The target is an N-acetyltransferase domain-containing protein from a fungus of the family Gelatoporiaceae, and the sequence used may be just one domain of it.

Target sequence: MSDEDRFKAYQEFRAERVAGLPDSLKPQKPPHSLALARQTPALPKLERILRAPYSFEPLPPRLHYGYPITVDRLQELALGLGYTPEVPMRSDLKAVAKVMNHIMGEVIEHPADLKLVYCEDKLVGIISLCTNWAPSARWKEIGPKLKEYLGEIEDPKWYLDMDHWYWRSDL

The site centers on strands carrying Leu114, Leu116 and Lys122 through Ile126. Around them lie helical residues, including Arg38, Val71, Leu74, Leu93 and Val96, and loops bearing Arg90, Ser91, Met162 and Asp163. The binder is a 115-residue nanobody, numbered sequentially rather than by an antibody scheme.

Starting nanobody: EVQLVESGGGLVQTGDSLRLSCAASGSIADALFMAWFRQAPGKQRELVARVDVFGSTKYADFAKVRFTISRDTAKQTVYLQMSSLRPEDTAVYYCAVYFTTPDYWGQGTQVTVSS

Co-folded model of the target and the binder:
């Protein structure tokens, strides 16, 4: 049985769970193009088929749970924490570190990371609280804390990882 | 609009080191990441190294030990320090800079490593 035949059988087995996914996130061999992957929207919830399996294949694309963030916004947050830049202007890595240390140590008391993701044909930075490959048992607690700190109106969403945007061929 | 100019390539011997530079002619303050790619004759272009706006780096397996990417945002420049060069590193090396929507590419600099 070819890899293509195996993925087709997987899609048919999971038909109800696949139907609501963006085309770029549906299991397929060969993978969709990068151009299609870049168009993936942010997801309000993580569909069950996208949760990483415990033991095997197919391994879904990686998605990050969190909020988009810009370098300018990180600089603003750093200034609010008392950061004094040595160069007048744009954020540097010290400003970024100060904000991330504050978020991880005081706002959410939980690891977080800065990553690049695709969203609607844009490449954006995100504060990532967890991924579908490495979920957090505390996601319901830390999401609202970060939401409040950032002044966001909507809950965090799931965004497609820039590097791991396709289903694994191991299935 | 941004223009990228690579420099520092040339002909060297096995075991030598080279430092490639990529200078930008427009603001890259808002760039999300900067990268080096290479393309050998008859092969596909491949990532060598990448550094993102947050300081995180990524290296191809062949580069992890021998090459180092760095950037100087004040000088709008990204560097690729290459050491212990081998004939298989012979390629045109390209600089790329990625923004939210557009990406930009340099025209490349030739690196040739002789036996």
């Amino acid at each position: 049985m070819s890899d293509e035949d195996r993925f087709k059988a997987y899609q048919e087995f999971r038909a109800e769970r696949v139907a609501g996914l963006p085309d770029s996130l549906k299991p397929q061999k060969p993978p969709h193009s990068l151009a299609l992957a870049r168009q993936t929207p942010a997801l309000p919830k993580l569909e069950r088929i996208l949760r990483a399996p415990y033991s095997f294949e197919p391994l879904p694309p990686r998605l990050h749970y969190g909020y988009p963030i810009t370098v300018d916004r990180l600089q603003e947050l750093a200034l609010g924490l008392g950061y004094t830049p040595e160069v007048p202007m744009r954020s540097d890595l010290k400003a970024v570190a100060k904000v991330m240390n504050h978020i991880m140590g005081e706002v959410i008391e939980h690891p977080a990371d800065l990553k690049l993701v695709y969203c609607e044909d844009k490449l954006v930075g995100i504060i990532s609280l967890c991924t579908n490959w490495a979920p957090s048992a505390r996601w319901k607690e830390i999401g609202p804390k970060l939401k409040e700190y950032l002044g966001e109106i909507e809950d965090p969403k799931w965004y497609l990882d820039m590097d791991h945007w396709y289903w694994r061929s191991d299935l | 609009e941004v223009q990228l100019v690579e420099s520092g390539g040339g002909l060297v011997q096995t075991g030598d080191s080279l430092r490639l530079s990529c200078a930008a002619s427009g603001s890259i303050a808002d760039a999300l990441f900067m990268a080096w790619f290479r393309q050998a004759p008859g092969k596909q272009r491949e990532l060598v190294a990448r550094v993102d706006v947050f300081g995180s780096t990524k290296y191809a397996d062949f580069a992890k030990v021998r090459f180092t990417i760095s950037r100087d945002t004040a000088k709008q420049t990204v560097y690729l320090q290459m050491s212990s060069l081998r004939p298989e590193d012979t390629a045109v090396y390209y600089c790329a800079v990625y923004f939210t929507t557009p990406d930009y590419w340099g025209q490349g600099t030739q690196v040739t490593v002789s036996s």

All structures and outcomes here are computed, and none comes from an assay. Each step mutates the reference, meaning the best nanobody so far, and is compared with it.

## Step 1: Arg50, Val53 and Lys58

The mutations are Arg50→Lys, Val53→Trp and Lys58→Tyr, all in CDR2. Arg50 and Lys58 form salt bridges with target Asp163, Arg50 also lies against target Met162, and Val53 touches target Val71.

The predicted effect is strongly unfavorable for binding, so the starting design remains the reference. The variant cannot be placed reliably. Lost charge at 58 and added bulk at 53 are plausible causes, but cannot be separated.

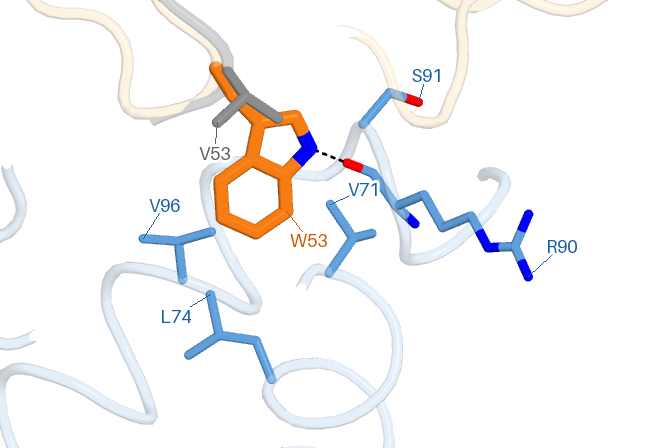
Val53→Trp near target Val71, Leu74 and Val96, with the old side chain gray, the new one orange and target residues blue. Dashes in these pictures mark polar contacts in a single prediction; the discussion ignores those that don't recur across predictions.

## Step 2: Phe33, Tyr98 and Thr100

Phe33→Tyr in CDR1 comes with Tyr98→Thr and Thr100→Ser in CDR3. Phe33 packs against target Leu116, Leu123 and Met162, while Tyr98 has no lasting contact. Thr100 rests on target Lys122 and pairs backbone to backbone with target Leu123.

These mutations raise predicted affinity, and the variant becomes the reference. Tyr33 keeps the ring's contacts, Thr98 grazes target Leu123, and framework Thr73 gains a hydrogen bond to target Ser91. Ser100 gives up the Lys122 contact but keeps the pairing and adds a side-chain hydrogen bond to the Leu123 backbone. Firmer attachment to that strand may help, though no single mutation can be credited.

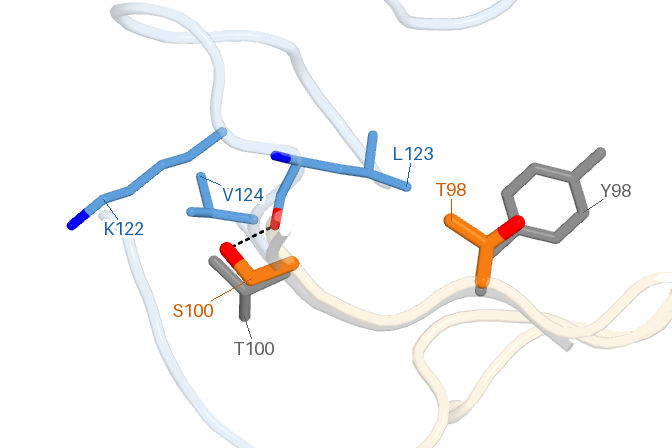
Thr100→Ser and Tyr98→Thr beside target Lys122, Leu123 and Val124.

## Step 3: Tyr33, Arg50 and Asp52

This step combines Tyr33→Asn, Arg50→Trp and Asp52→Glu. Tyr33 covers target Leu116, Leu123 and Met162, Arg50 engages target Met162 and Asp163, and Asp52 touches target Leu116.

Modelled binding weakens sharply, and the reference stands. No dependable pose emerges. Removing an aromatic ring and a salt bridge together probably strips too much from this patch.

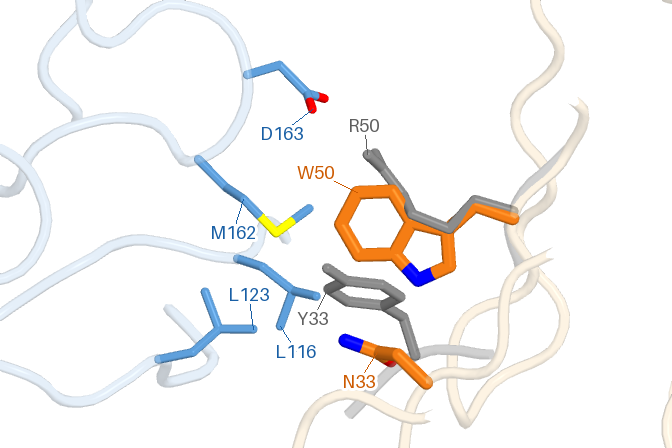
Tyr33→Asn and Arg50→Trp, laid onto the reference pose, with target Leu116, Leu123, Met162 and Asp163.

## Step 4: Ile28, Ala29 and Asp52

Ile28→Thr and Ala29→Ser in CDR1 accompany Asp52→Glu. Ile28 makes no persistent contact, Ala29 touches target Arg90, and Asp52 touches target Leu116.

The computed effect on binding is favorable, and all three are carried forward. Ser29 hydrogen-bonds through its backbone to target Arg90, Thr28 stays clear of the target, and the bond from binder Thr73 to target Ser91 disappears. Glu52 keeps the Leu116 contact, although its charge sits near the similarly negative target Asp163. A better-seated CDR1 could explain the gain. Glu52 is evidently tolerated here, which points toward the other mutations as the problem in step 3.

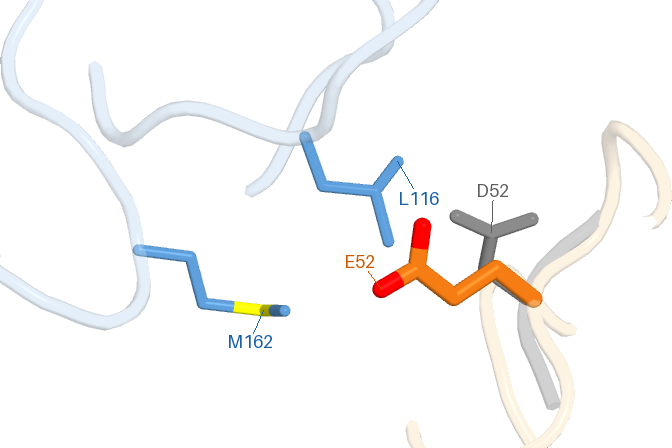
Asp52→Glu with target Leu116 and Met162.

## Step 5: Tyr33, Arg50 and Phe99

The mutations are Tyr33→Trp, Arg50→Leu and Phe99→Asn. Tyr33 now lies on target Leu123 and Met162, Arg50 bridges to target Asp163, and Phe99 only brushes target Leu123.

Predicted recognition of the target is far poorer, and none is kept. The variant has no trustworthy placement. Leucine cannot supply the salt bridge, and tryptophan may be too large at 33.

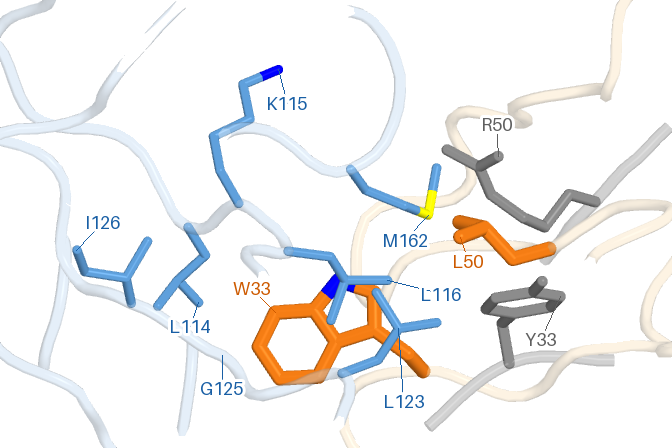
Tyr33→Trp and Arg50→Leu with target residues including Leu116, Leu123 and Met162.

## Step 6: Leu32

Leu32→Trp enlarges a CDR1 side chain that sits against target Leu116 and Leu123.

The predicted effect is unfavorable for binding, so leucine stays. Trp32 keeps those contacts, reaches target Val124 and Gly125, and hydrogen-bonds to the Leu123 backbone. However, binder Phe54 loses contact with target Val71. The larger ring may gain its contacts at the expense of CDR2's fit.

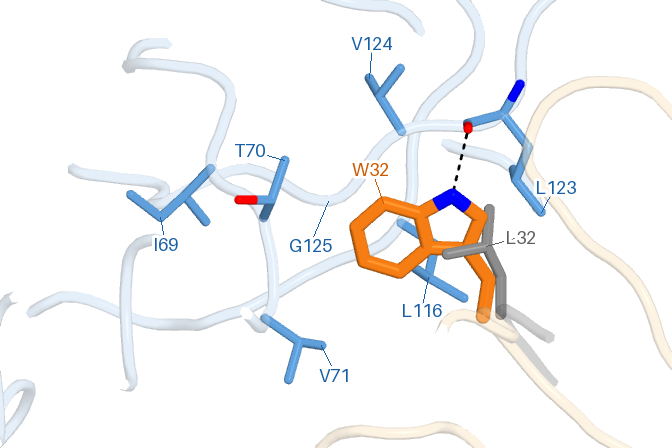
Leu32→Trp with target Val71, Leu116 and Leu123 through Gly125.

## Step 7: Ser29, Leu32 and Phe54

Ser29→Thr, Leu32→Lys and Phe54→Tyr are made together. Ser29 bonds to target Arg90, Leu32 meets target Leu116 and Leu123, and Phe54 nestles among target Val71, Leu74, Leu114 and Gly125.

The combination greatly lowers expected affinity and is set aside. Its position on the target is uncertain. Putting a charge at 32 and a hydroxyl at 54 into nonpolar surroundings is likely costly.

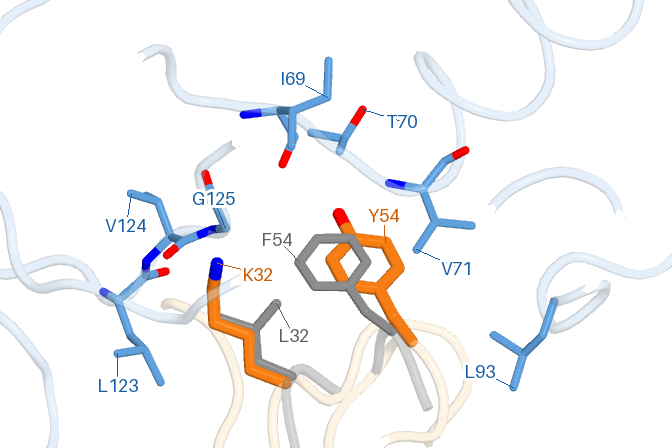
Phe54→Tyr and Leu32→Lys, laid onto the reference pose, with target residues including Val71, Leu93 and Leu123.

## Step 8: Val53, Phe54 and Phe99

This step makes Val53→Ile, Phe54→Leu and Phe99→Tyr. Val53 touches target Val71, Phe54 occupies the adjoining hydrophobic pocket, and Phe99 skims target Leu123.

Predicted binding falls steeply, leaving the reference unchanged. Ile53 adds target Leu114. Leu54 touches target Val96 and Leu114 but loses Val71, Leu74 and Gly125, and Tyr99 makes no steady contact. Binder Ser29 gains a backbone bond to target Ser91, while binder Ser100 loses its backbone pairing with Leu123. Hydrophobicity alone seems insufficient: the pocket may need phenylalanine's shape.

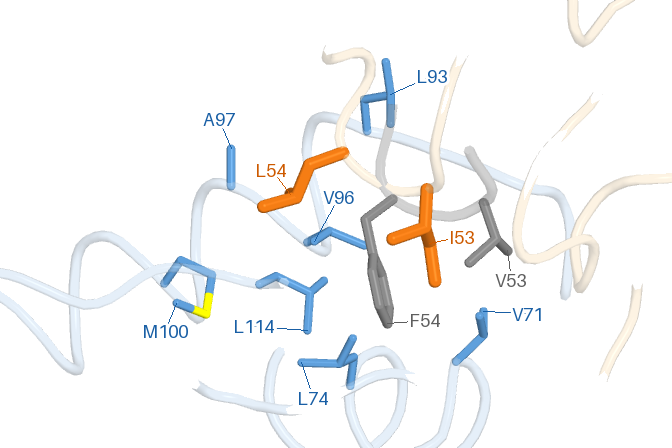
Phe54→Leu and Val53→Ile among target Val71, Leu74, Val96 and Leu114.

## Step 9: Glu52

Glu52→Pro replaces a residue that packs against target Leu116 and carries a negative charge near target Asp163.

The modelled effect on binding is severely detrimental, and glutamate stays. Pro52 scarcely reaches Leu116, and binder Val53 leaves target Val71. Proline probably distorts CDR2, outweighing any relief from charge repulsion.

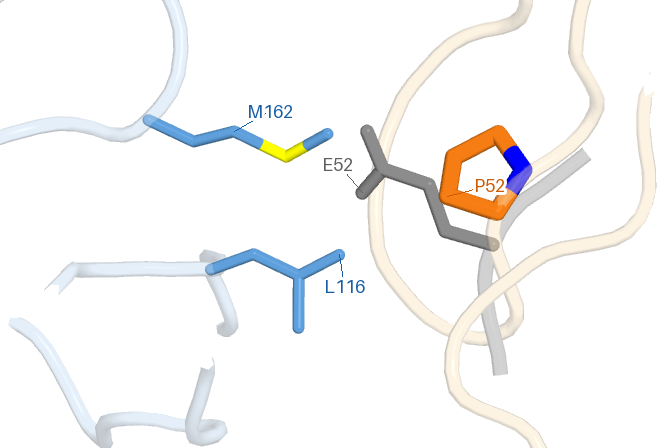
Glu52→Pro with target Leu116 and Met162.

## Step 10: Asp30, Gly55 and Phe99

The mutations are Asp30→Trp, Gly55→Val and Phe99→Val. Asp30 forms a salt bridge with target Arg90, while Gly55 and Phe99 lightly touch target Leu93 and Leu123, respectively.

Computed recognition is much poorer, and the reference holds. No convincing complex results. Losing the salt bridge is one candidate cause, and restricting the CDR2 backbone with valine is another.

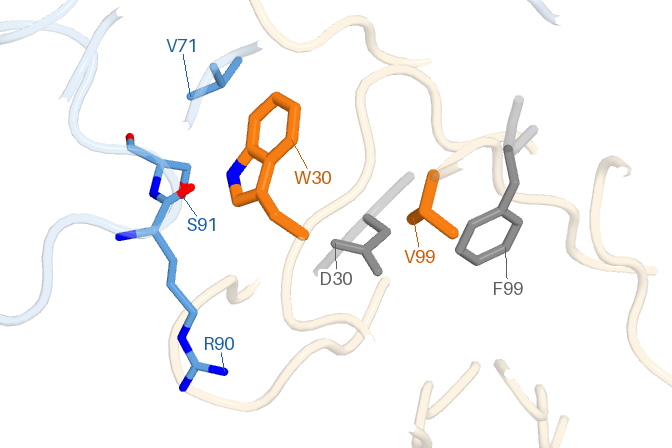
Asp30→Trp and Phe99→Val with target Val71, Arg90 and Ser91.

## Step 11: Ser100

Ser100→Trp changes a residue that bonds to the target Leu123 backbone through its main chain and hydroxyl. Its main chain also bonds to target Arg38.

The predicted effect is highly unfavorable for binding, so serine stays. Trp100 spreads over target Arg38, Tyr118, Asp121, Lys122 and Leu123 and bonds to the Asp121 backbone. Yet the hydrogen bonds to Leu123 vanish, and binder Leu32 loses target Leu116. Broad surface contact apparently cannot replace close pairing with the strand.

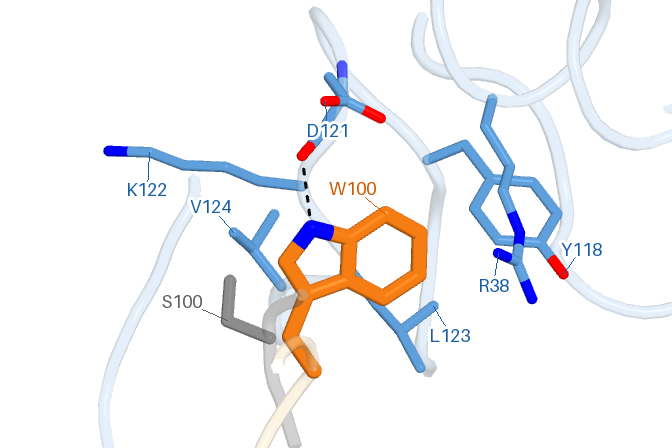
Ser100→Trp with target Arg38, Tyr118 and Asp121 through Val124.

## Step 12: Arg50, Lys58 and Ser100

Arg50→Ser and Lys58→Arg accompany Ser100→Trp. The original residues at 50 and 58 pair with target Asp163, and Ser100 holds the target Leu123 backbone.

These mutations drastically lower predicted affinity and are dropped. The pose is unresolved. Trp100 is already damaging alone, so little can be concluded about the other two.

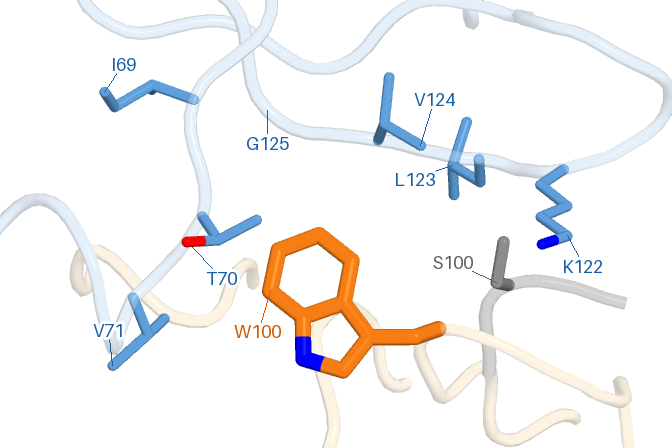
Ser100→Trp with target Ile69 through Val71 and Lys122 through Gly125.

## Step 13: Ser29, Arg50 and Thr101

This step combines Ser29→Tyr, Arg50→Tyr and Thr101→Ile. The backbones of Ser29 and Thr101 bond to target Arg90 and Arg38, respectively, and Arg50 engages target Met162 and Asp163.

Expected binding weakens greatly, and the reference is retained. The variant finds no reliable orientation. Losing the charge at 50 is again a suspect, although added bulk elsewhere may contribute.

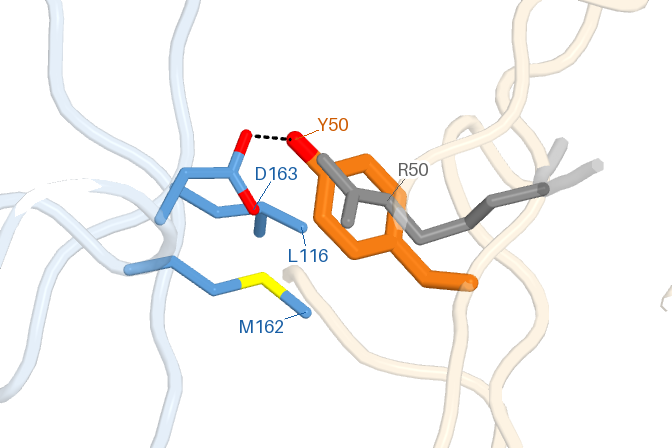
Arg50→Tyr with target Leu116, Met162 and Asp163.

## Step 14: Gly55

Gly55→Leu adds a side chain where CDR2 just grazes target Leu93.

The computed effect on binding is detrimental, so glycine stays. Leu55 packs against Leu93, but binder Val53 loses target Val71. As may also apply to valine in step 10, a side chain here seems to disturb the loop's fit.

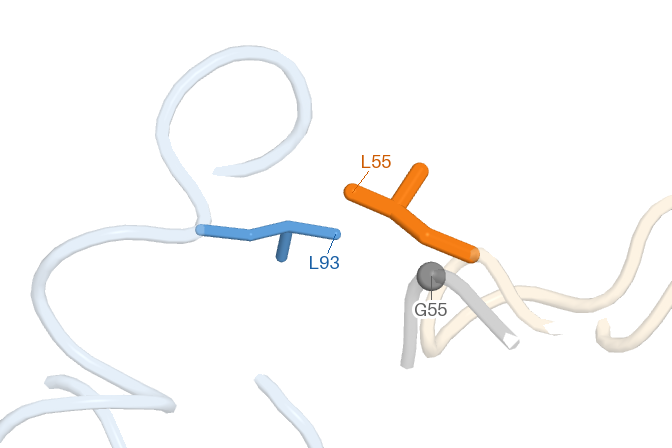
Gly55→Leu beside target Leu93.

## Step 15: Pro102

Pro102→Ala alters a CDR3 residue with no sustained target contact.

Predicted recognition is better, and this variant becomes the reference. Ala102 makes no steady contact either, so the contacts do not explain the gain. Removing proline might let CDR3 settle more easily.

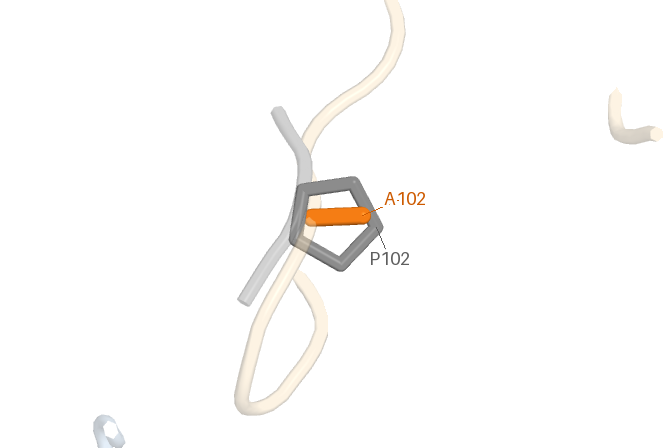
Pro102→Ala, with no target residue close enough to be drawn.

## Step 16: Arg50, Thr98 and Phe99

The mutations are Arg50→Lys, Thr98→Leu and Phe99→Ile. Arg50 contacts target Met162 and Asp163, while Thr98 and Phe99 sit at the fringe of target Leu123.

The modelled effect is very unfavorable for binding, and none is adopted. Lys50 keeps the salt bridge but loses Met162. Leu98 packs on Leu123, while Ile99 has no stable contact. Binder Lys58 stops packing against Asp163, and binder Ser100 loses its backbone pairing. Arginine may offer packing as well as charge, though the CDR3 mutations could equally be responsible.

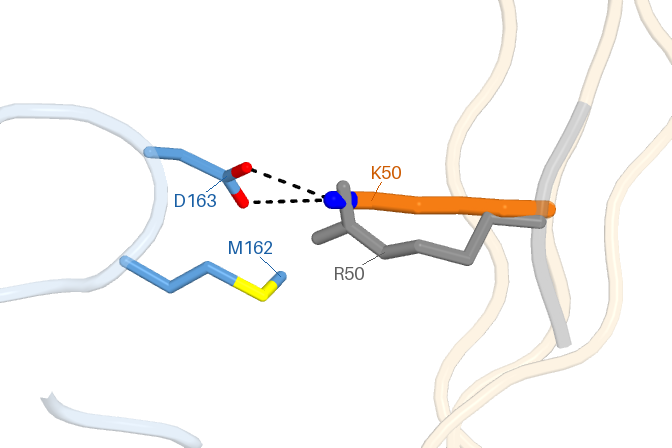
Arg50→Lys with target Met162 and Asp163.

## Step 17: Tyr33

Tyr33→Arg replaces the ring lying against target Leu123 and Met162.

This mutation lowers predicted affinity substantially, so tyrosine stays. Arg33 keeps Met162 and forms a salt bridge with target Asp163, but leaves Leu123, and the pose shifts. Binder Arg50 loses Met162, and binder Lys58 loses Asp163 altogether. The new charge appears to compete for an acid that is already paired.

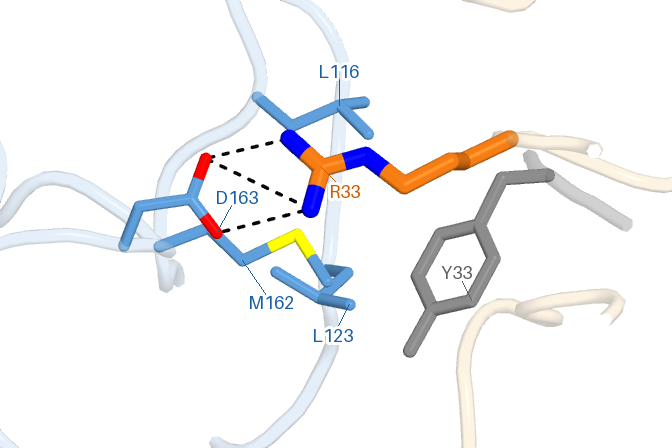
Tyr33→Arg with target Leu116, Leu123, Met162 and Asp163.

## The resulting design

The best design is the step 15 variant, carrying Ile28→Thr, Ala29→Ser, Phe33→Tyr, Asp52→Glu, Tyr98→Thr, Thr100→Ser and Pro102→Ala. It is predicted to bind far better than the starting nanobody, and its interface is modelled with confidence.

Final nanobody: EVQLVESGGGLVQTGDSLRLSCAASGSTSDALYMAWFRQAPGKQRELVARVEVFGSTKYADFAKVRFTISRDTAKQTVYLQMSSLRPEDTAVYYCAVTFSTADYWGQGTQVTVSS

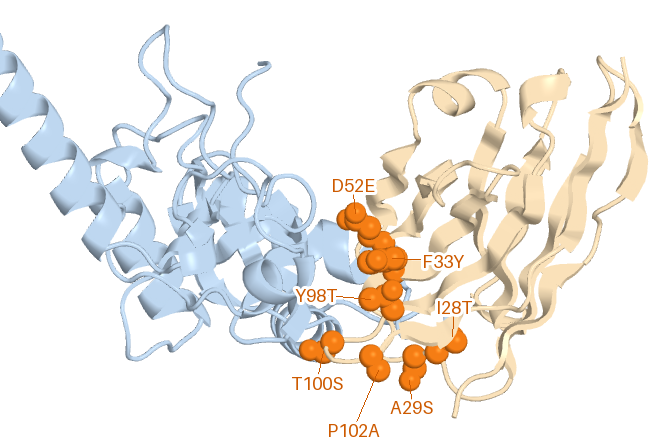
The whole complex, with the target pale blue, the binder pale orange and side chains that differ from the start as orange spheres.

## What this target wants

The predictions favor a closely fitted hydrophobic center. Binder Leu32 covers target Leu116 and Leu123, and a single aromatic ring at 33 spans target Leu123 and Met162. Binder Val53 and Phe54 meet target Val71, with the phenyl ring also reaching Leu74, Leu114 and Gly125. Glu52 and Gly55 appear compatible with that CDR2 fit.

Around this center, the predictions favor small polar residues and matched charges. Binder Ser100 bonds to the target Leu123 backbone, with alanine preferred over proline nearby at 102. Binder Ser29 and Asp30 engage target Arg90, while binder Arg50 and Lys58 pair with target Asp163. Every variant lacking Arg50 is predicted to bind far worse, though each carries other mutations too.

The predictions disfavor tryptophan at 32 or 100, arginine at 33, proline at 52 and leucine at 55. Apart from the proline, each of these adds contacts while displacing existing ones, so a new contact is best judged by whether the strand pairing, hydrophobic packing and salt bridges survive it.